A phenylalanine on a strand, its backbone open to hydrogen bonding and a helix with two glutamates nearby, marks this site on a Veillonella protein of the ribosomal L7Ae/L30e/S12e/Gadd45 family.

The target sequence: MNEDKILNLLGLAQRAGKVISGDFIVEKAIKRKEPKLVLLAGDCAANNEKKYTQLAETHQIPFHSIANKEALGTAIGKEVRVVVAVLDDGFAKAILKEIDR

The starting binder, a nanobody: QVQLQESGGGLVQAGGSLRLSCAASGNVSPFSKMGWYRQAPGKERELVAGITGGGYAKYADSVKGRFTISRDNAKNTVYLQMNSLKPEDTAVYYCAVYRPGVLGRVENVKYWGQGTQVTVSS

Computed backbone of the complex, before any changes:
């Protein structure tokens, strides 16, 4: 896995308007089955990881932990972010491919 | 490539304990999800426990409270501590590494170990 490539792809997706972020916003989107991929910061609290793992399993949305809160926020031009979601299938597939690499 | 090497299986009396280990060699991300499956003769392979890179664990109902999954990311190793073993726990136990996706889905397993036999005698 190449984290720099993944974070660059996330930045491109954000600039294309295909990323949402933040705990409340992403949780609501997952319940509506809108995301194609959910990314969680690797340094988040265990209860956040449990929450999003359960949500992702319930709604059959791909989910992966990556990087850290600062790196996620920086990648999308925002403050520290615990969770981000990719709404576009093309970006999601490209990111998953880099994670699986 | 990733190669998985299980160890720690064997014969144990009911009520006993075993600790399984699975060492992964190759490029395993500290964020990769890992798990343990088991297959008894004539049955389908079933999830026993899964764990995320961050340590969130999930268990089959049949093993909750008796088995504990853990991982050591520095050693690329996942463990299964099996306590209060019962004859129905007898199976071949398989280590698994998942491709990115939903935890615990057998169709998302990217790499399997060869399996280690656990036999629990009454």
């Amino acid at each position: 896995m190449n984290e720099d490539k993944i974070l660059n792809l996330l930045g491109l997706a954000q600039r294309a308007g295909k990323v949402i972020s933040g705990d409340f916003i992403v949780e609501k989107a997952i319940k509506r089955k809108e995301p194609k991929l959910v990314l969680l910061a690797g340094d988040c609290a265990a209860n956040n990881e449990k929450k999003y793992t359960q949500l992702a399993e319930t709604h059959q949305i791909p989910f992966h932990s990556i990087a850290n809160k600062e790196a996620l926020g920086t990648a999308i031009g925002k403050e520290v972010r615990v969770v981000v979601a990719v709404l576009d299938d093309g970006f999601a597939k490209a990111i998953l491919k880099e994670i699986d690499r | 490539q990733v190669q998985l090497q299980e160890s720690g299986g064997g014969l144990v009396q009911a009520g006993g304990s075993l600790r399984l280990s699975c060492a992964a060699s190759g490029n395993v991300s500290p964020f990769s999800k890992m798990g343990w499956y088991r297959q008894a003769p004539g049955k389908e392979r079933e999830l026993v426990a899964g764990i995320t890179g961050g340590g969130y664990a999930k268990y089959a109902d049949s093993v909750k409270g008796r088995f504990t999954i853990s991982r050591d990311n520095a050693k690329n190793t996942v463990y299964l501590q099996m306590n209060s073993l019962k004859p129905e726990d007898t199976a071949v136990y398989y280590c698994a590494v998942y491709r990115p996706g939903v935890l615990g889905r057998v169709e998302n397993v990217k790499y399997w170990g060869q399996g280690t036999q656990v036999t629990v005698s009454s």

Nothing here is measured in a lab: the structures are predicted, and each effect is judged from the computed interface. Numbering is sequential along each chain, not by antibody convention, and all mutations are in the binder.

What do Pro100Glu and Leu103Phe do in CDR3? Predicted affinity is lower. Pro100 rests against the target's His64, Leu96, Ile99 and Asp100, while Leu103 only grazes the helix. The mutant cannot be placed reliably, but a glutamate may suit neither the hydrophobic neighbours nor the aspartate.

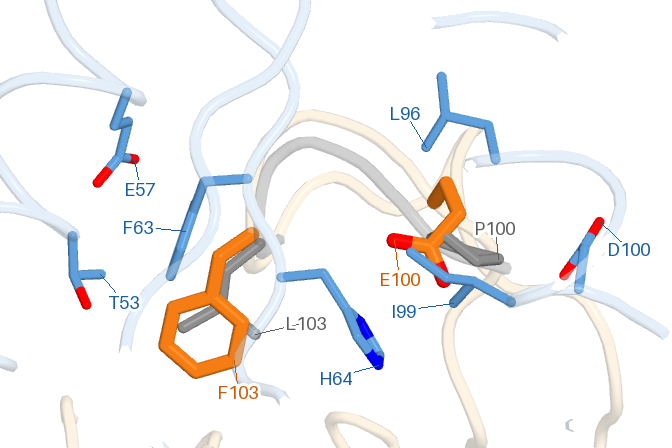
Pro100Glu and Leu103Phe near target His64 and Glu57, with old side chains gray, new ones orange and target residues blue. Only one of the repeated predictions is pictured each time, with dashes for its possible hydrogen bonds; the text goes by what most predictions agree on, which may be fewer bonds.

How much does Thr52Ser, the loss of one methyl group in CDR2, matter? Enough to lower predicted affinity. Threonine touches and hydrogen-bonds to the target's Glu49. Serine keeps the hydroxyl, so lost packing may be the cost in this setting, though its pose is uncertain.

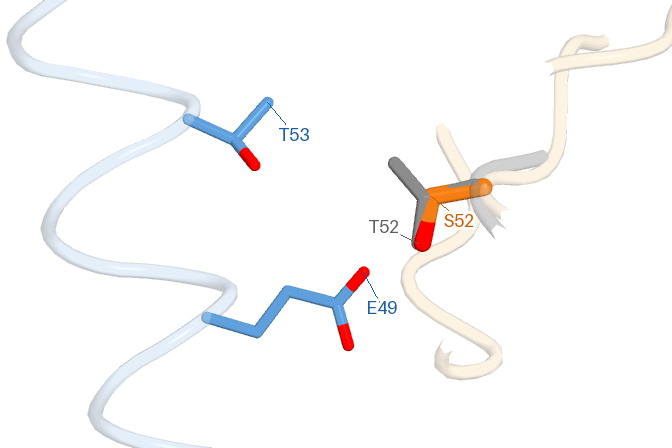
Thr52Ser, overlaid on the earlier pose, by target Glu49 and Thr53.

What about Phe31Arg with Lys33Tyr in CDR1? The mutant has lower predicted affinity. Phe31 covers the target's Gly42, Ser65, Ile66 and Ala67, and Lys33 hydrogen-bonds to the backbone of the target's strand phenylalanine, Phe63. With no dependable new structure, either loss could be responsible.

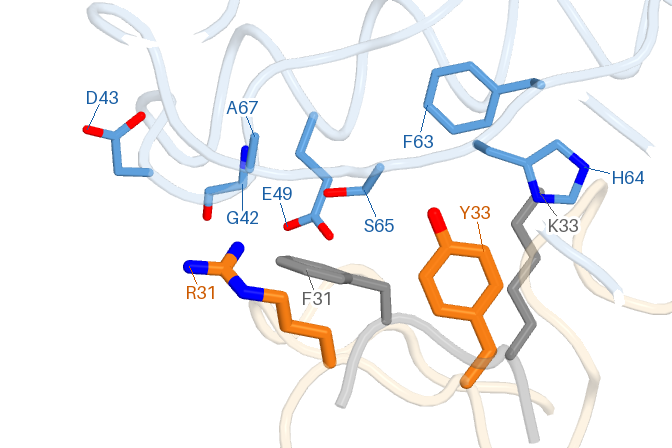
Phe31Arg and Lys33Tyr near target Gly42, Phe63 and Ser65.

And Phe31Gln with Thr52Arg? Computed affinity falls. Arginine might seem a natural partner for the target's Glu49, but no clear pose supports that pairing, and the binder gives up both an aromatic ring and a hydrogen-bonding hydroxyl.

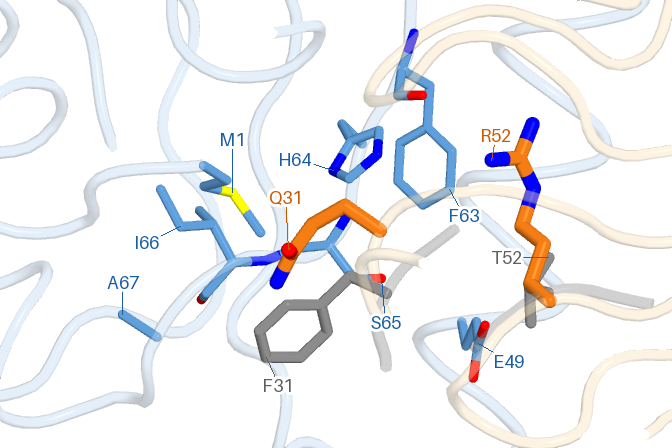
Phe31Gln and Thr52Arg, overlaid on the earlier pose, by target Ser65 and Glu49.

How do Thr52Asp and Leu103Ile fare? They lower predicted affinity. Leu103 has little contact to lose, whereas aspartate replaces a hydrogen-bond partner of the target's Glu49 with a like charge. Repulsion is plausible, although the new contacts are unresolved.

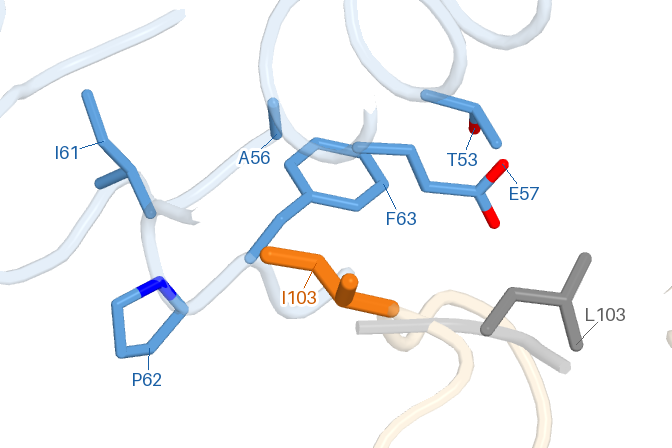
Leu103Ile near target Thr53 and Glu57.

What follows from Ser29Val, Thr52Lys and Tyr56Gln? Modelled affinity is lower. Ser29 hardly reaches the target, but Tyr56 lies along its Glu49, Lys50 and Thr53. Losing that ring may matter, though the mutant's placement is unclear. The starting nanobody remains the best design so far.

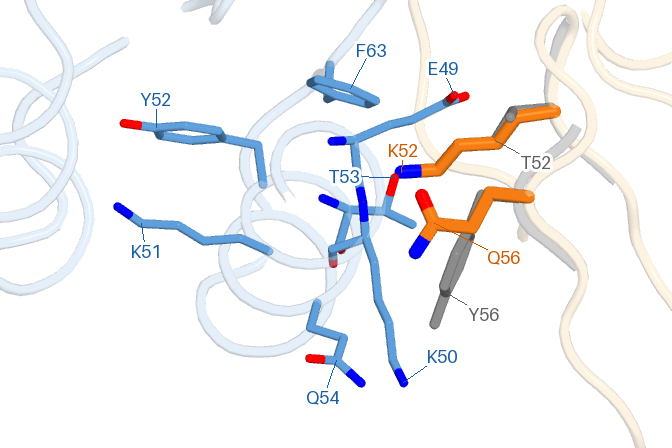
Tyr56Gln and Thr52Lys, overlaid on the earlier pose, by target Glu49, Lys50 and Thr53.

What happens with Phe31Tyr, Gly54Ser and Leu103Phe? Predicted affinity is much higher, and this becomes the best design so far. Tyr31 keeps contact with the target's Gly42 and Ser65, Ser54 adds a hydrogen bond to its Glu49, and Phe103 merely brushes its Glu57. Elsewhere, the binder's Tyr56 trades target Glu49 for Gln54, and Arg105 gains a hydrogen bond to target Gln60. The interface seems to resettle, and no single mutation can claim the gain.

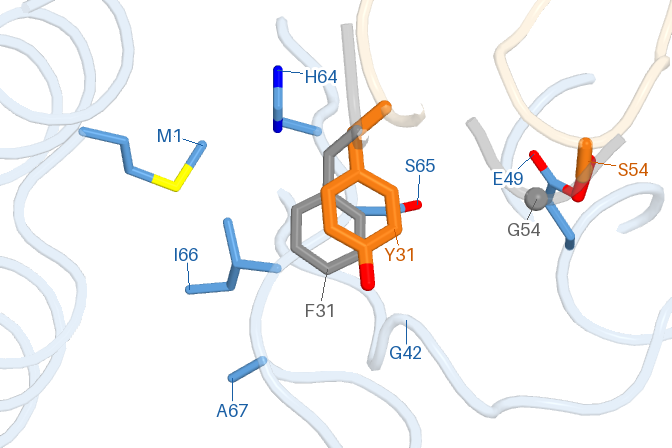
Phe31Tyr and Gly54Ser near target Gly42, Ser65 and Glu49.

From here, what do Tyr31Phe and Thr52Ser do? Predicted affinity drops sharply. The mutant lacks a hydroxyl on the ring by the target's Gly42 and Ser65, and a methyl near its Glu49. Without a trustworthy pose, the contacts do not explain so large an effect.

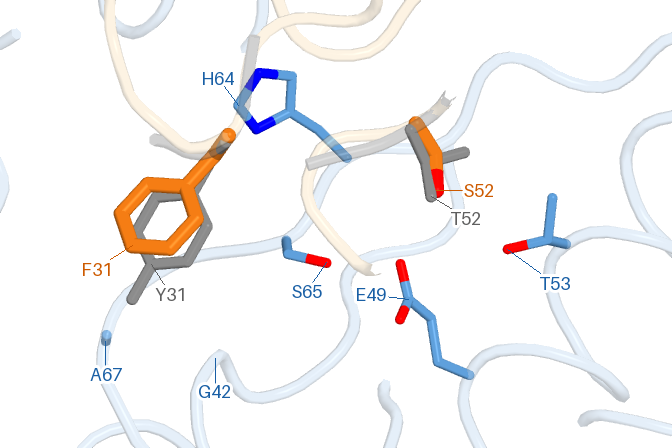
Tyr31Phe and Thr52Ser, overlaid on the earlier pose, by target Ser65 and Glu49.

What does Tyr56His do alone? It gives much lower predicted affinity. Tyrosine spans Lys50, Thr53 and Gln54 on the target helix. Histidine's contacts are uncertain, but its smaller, more polar ring probably covers that surface less well.

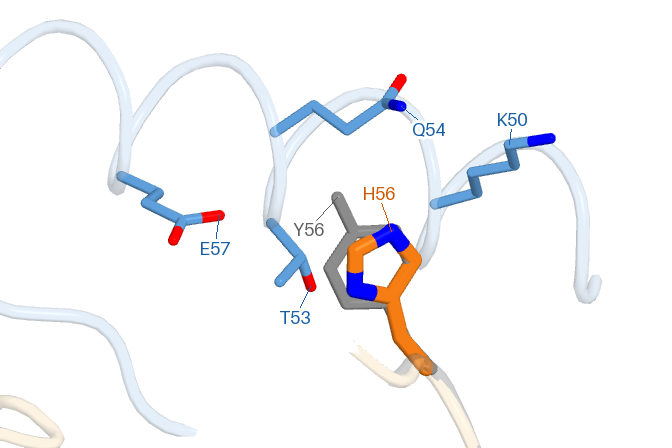
Tyr56His, overlaid on the earlier pose, by target Lys50, Thr53 and Gln54.

And if Tyr56His comes with Gly101Trp and Val102Trp? Computed affinity is far lower. Gly101 skims the target's Phe63, and Val102 fits against its Gln60, Ile61 and Pro62. Two tryptophans may crowd this stretch, but no reliable structure shows it, and Tyr56His is costly by itself.

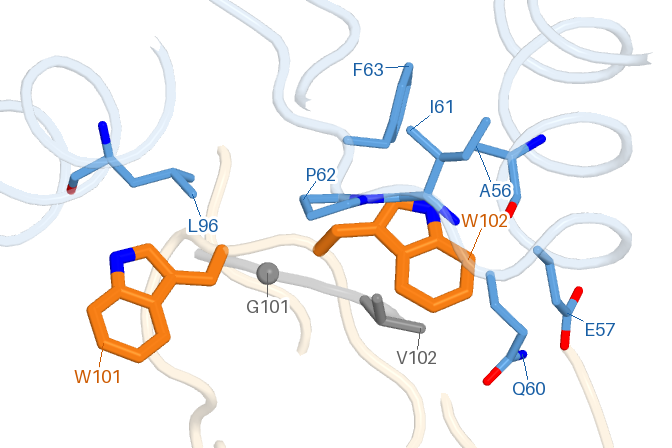
Val102Trp and Gly101Trp, overlaid on the earlier pose, by target Pro62 and Phe63.

How does Tyr56Asp compare? Predicted affinity is far below that of the best design so far. Aspartate could in principle pair with the target's Lys50, yet no settled pose emerges. Together with histidine, it suggests that the helix needs tyrosine's broad face.

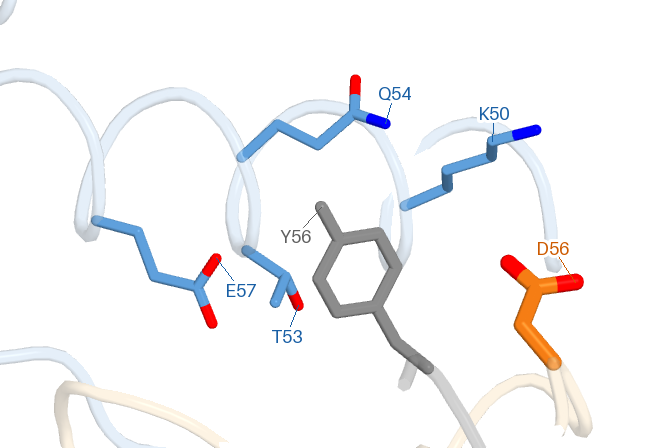
Tyr56Asp near target Lys50, Gln54 and Glu57.

What comes of Lys33Phe with Thr52Ser? Predicted affinity is much higher, and both are carried forward. Phe33 gives up lysine's backbone hydrogen bond but nestles against the target's Thr53 and Phe63, while Ser52 keeps the bond to its Glu49. The binder's Tyr56 also gains a hydrogen bond to target Glu57, and Phe103 meets target Thr53. Since Thr52Ser alone was unfavorable earlier, the new ring is a plausible driver, though it is not tested separately.

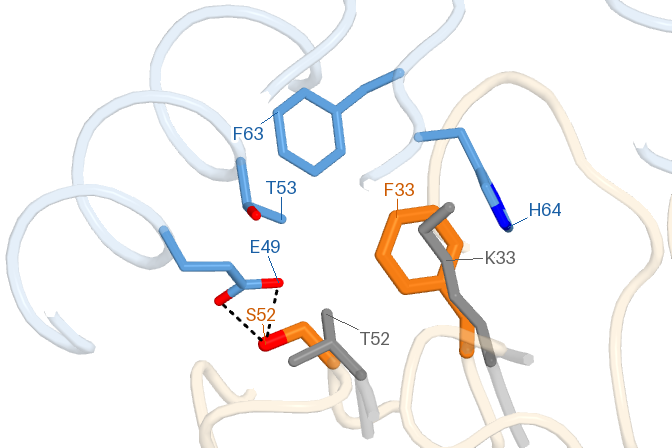
Lys33Phe and Thr52Ser near target Glu49, Thr53 and Phe63.

What about Gly101Arg, Arg105Thr and Lys110Tyr? Modelled affinity falls steeply. In the best design so far, Gly101 bonds backbone to backbone with target Phe63, Arg105 bonds to target Gln60, and Lys110 forms a salt bridge with target Asp100. All these links are at risk, and the uncertain pose cannot tell us which matters most.

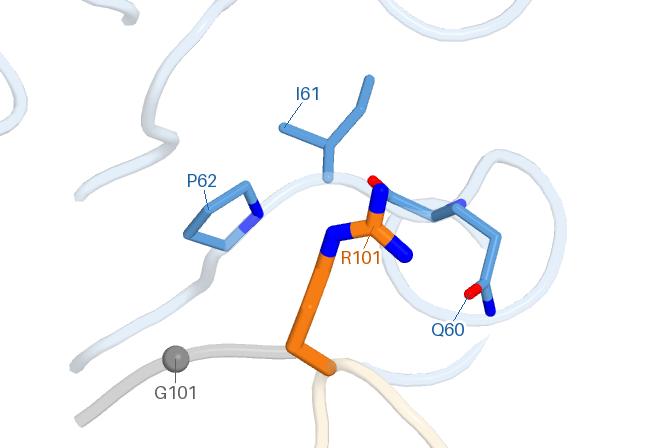
Gly101Arg, overlaid on the earlier pose, by target Gln60, Ile61 and Pro62.

Where do Phe33Val and Arg105Ser lead? To much lower predicted affinity. The new contacts are unknown, but valine, though hydrophobic, may be too short to bridge the target's Thr53 and Phe63, and serine too short to reach its Gln60.

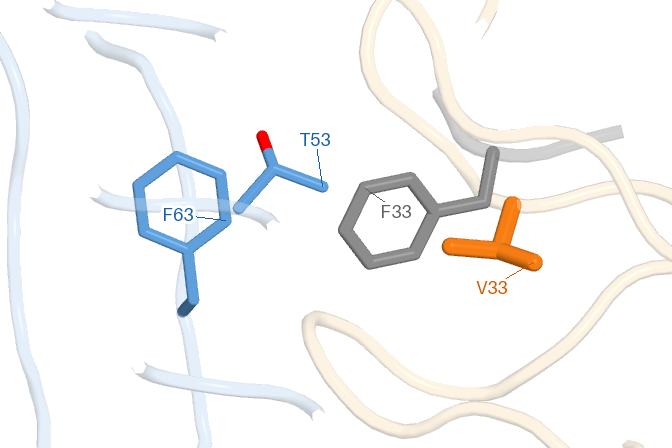
Phe33Val near target Thr53 and Phe63.

How do Phe33Arg, Pro100Phe and Val102Ile fare? Predicted affinity is far lower. A charge replaces the ring beside the target's Phe63, and larger side chains replace those against its His64 and Pro62. Disrupted packing is a reasonable guess for a mutant that cannot be positioned with confidence.

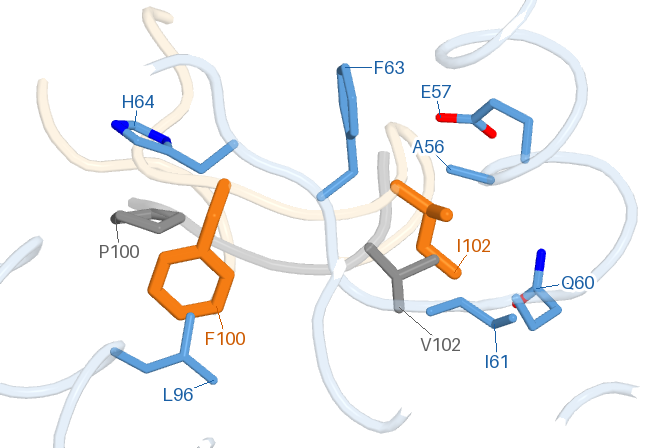
Val102Ile and Pro100Phe near target Gln60, Ile61 and His64.

What if Ser54Gly restores the original glycine? Predicted affinity is higher, and the mutation is kept. Serine touches the target's Ala46 and hydrogen-bonds to its Glu49, while glycine bonds to that glutamate through its backbone. The side chain appears dispensable here, and glycine may let the loop sit more comfortably.

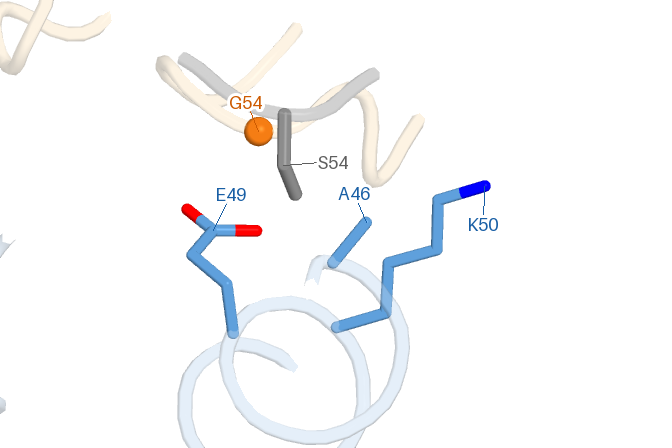
Ser54Gly near target Ala46 and Glu49.

What do Pro100Tyr and Phe103His bring? Much lower computed affinity. Tyr100 still meets the target's His64 and Ile99, exchanging its Asp100 for Leu96. His103 hydrogen-bonds to target Glu57 and touches Phe63, but leaves Thr53. Meanwhile the binder's Tyr56 loses its bond to that glutamate, and Tyr31 and Ser52 lose some packing. The new contacts apparently fail to repay those lost.

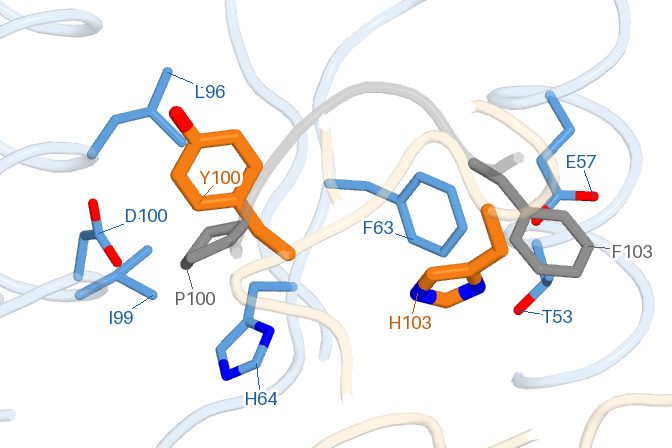
Pro100Tyr and Phe103His near target Glu57, His64 and Leu96.

What about Phe33Ser, Val102Arg and Phe103Met? Predicted affinity is much lower. Both of these rings flank the target's Thr53, and the compact valine lies against its Gln60 to Pro62 loop. Lost hydrophobic fit is a likely cause, though the new arrangement is unresolved.

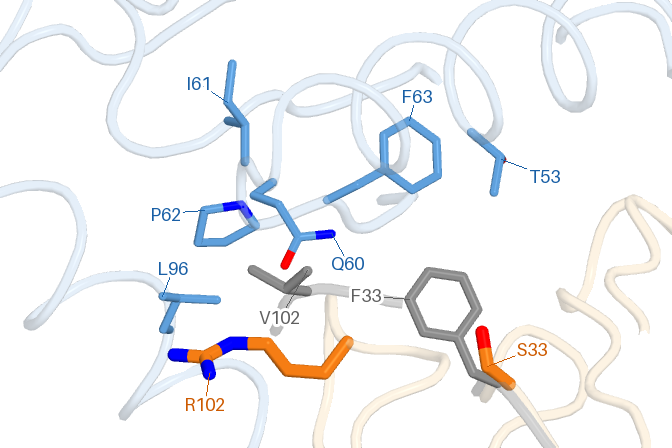
Val102Arg and Phe33Ser, overlaid on the earlier pose, by target Thr53, Pro62 and Phe63.

And Gly53Leu, Gly101Tyr and Lys110Tyr? Modelled affinity is far lower. Bulky residues replace glycines beside the target's Glu49 and Phe63, and the lysine paired with its Asp100 is gone. Lacking a firm pose, we can only suspect crowding and the lost charge.

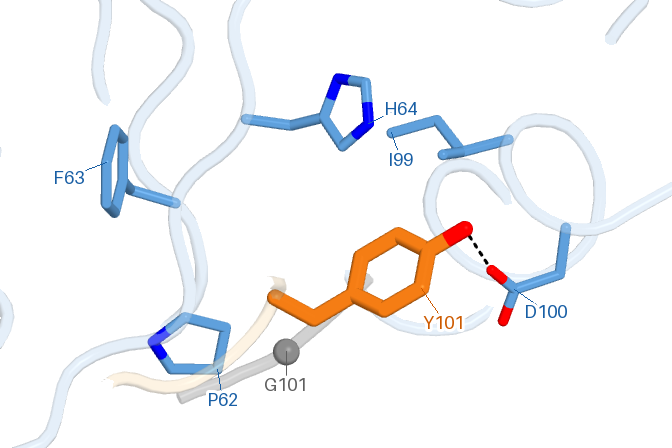
Gly101Tyr near target Pro62, Phe63 and His64.

The best design overall carries Phe31Tyr, Lys33Phe, Thr52Ser and Leu103Phe. It has a confidently modelled interface and much higher predicted affinity than the start.

Its sequence: QVQLQESGGGLVQAGGSLRLSCAASGNVSPYSFMGWYRQAPGKERELVAGISGGGYAKYADSVKGRFTISRDNAKNTVYLQMNSLKPEDTAVYYCAVYRPGVFGRVENVKYWGQGTQVTVSS

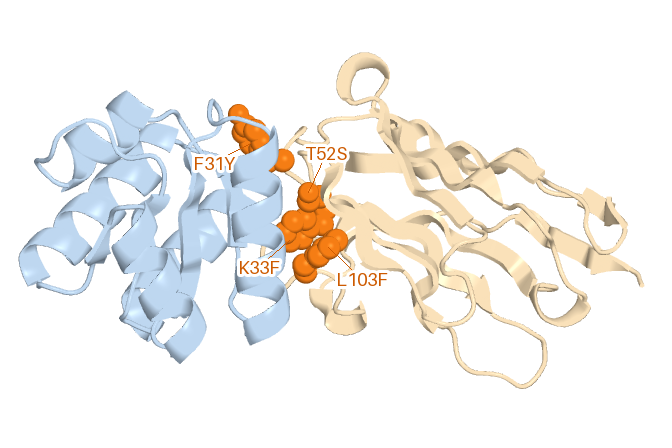
The final complex, target pale blue and binder pale orange, with side chains that differ from the start as orange spheres.

So what does this target want? The predictions favor aromatic binder residues along its helix and strand: Phe33 against target Thr53 and Phe63, Tyr56 along Lys50 to Glu57, Phe103 beside Thr53 and Glu57, and Tyr31 over Gly42, His64 and Ser65. Of these, only Tyr56 is tested alone. They also favor small residues where the chains come close: the binder's Ser52 and Gly54 bond to target Glu49, and its Gly101 bonds to the target strand between compact Pro100 and Val102. Long, basic side chains complete the interface, with Lys58 at target Glu57, Arg99 and Lys110 at target Asp100, and Arg105 at target Gln60.

The predictions disfavor histidine or aspartate at binder position 56. With less certainty, because the mutations come in groups, they also disfavor charge at 52, small side chains at 33 and added bulk at 100 to 102.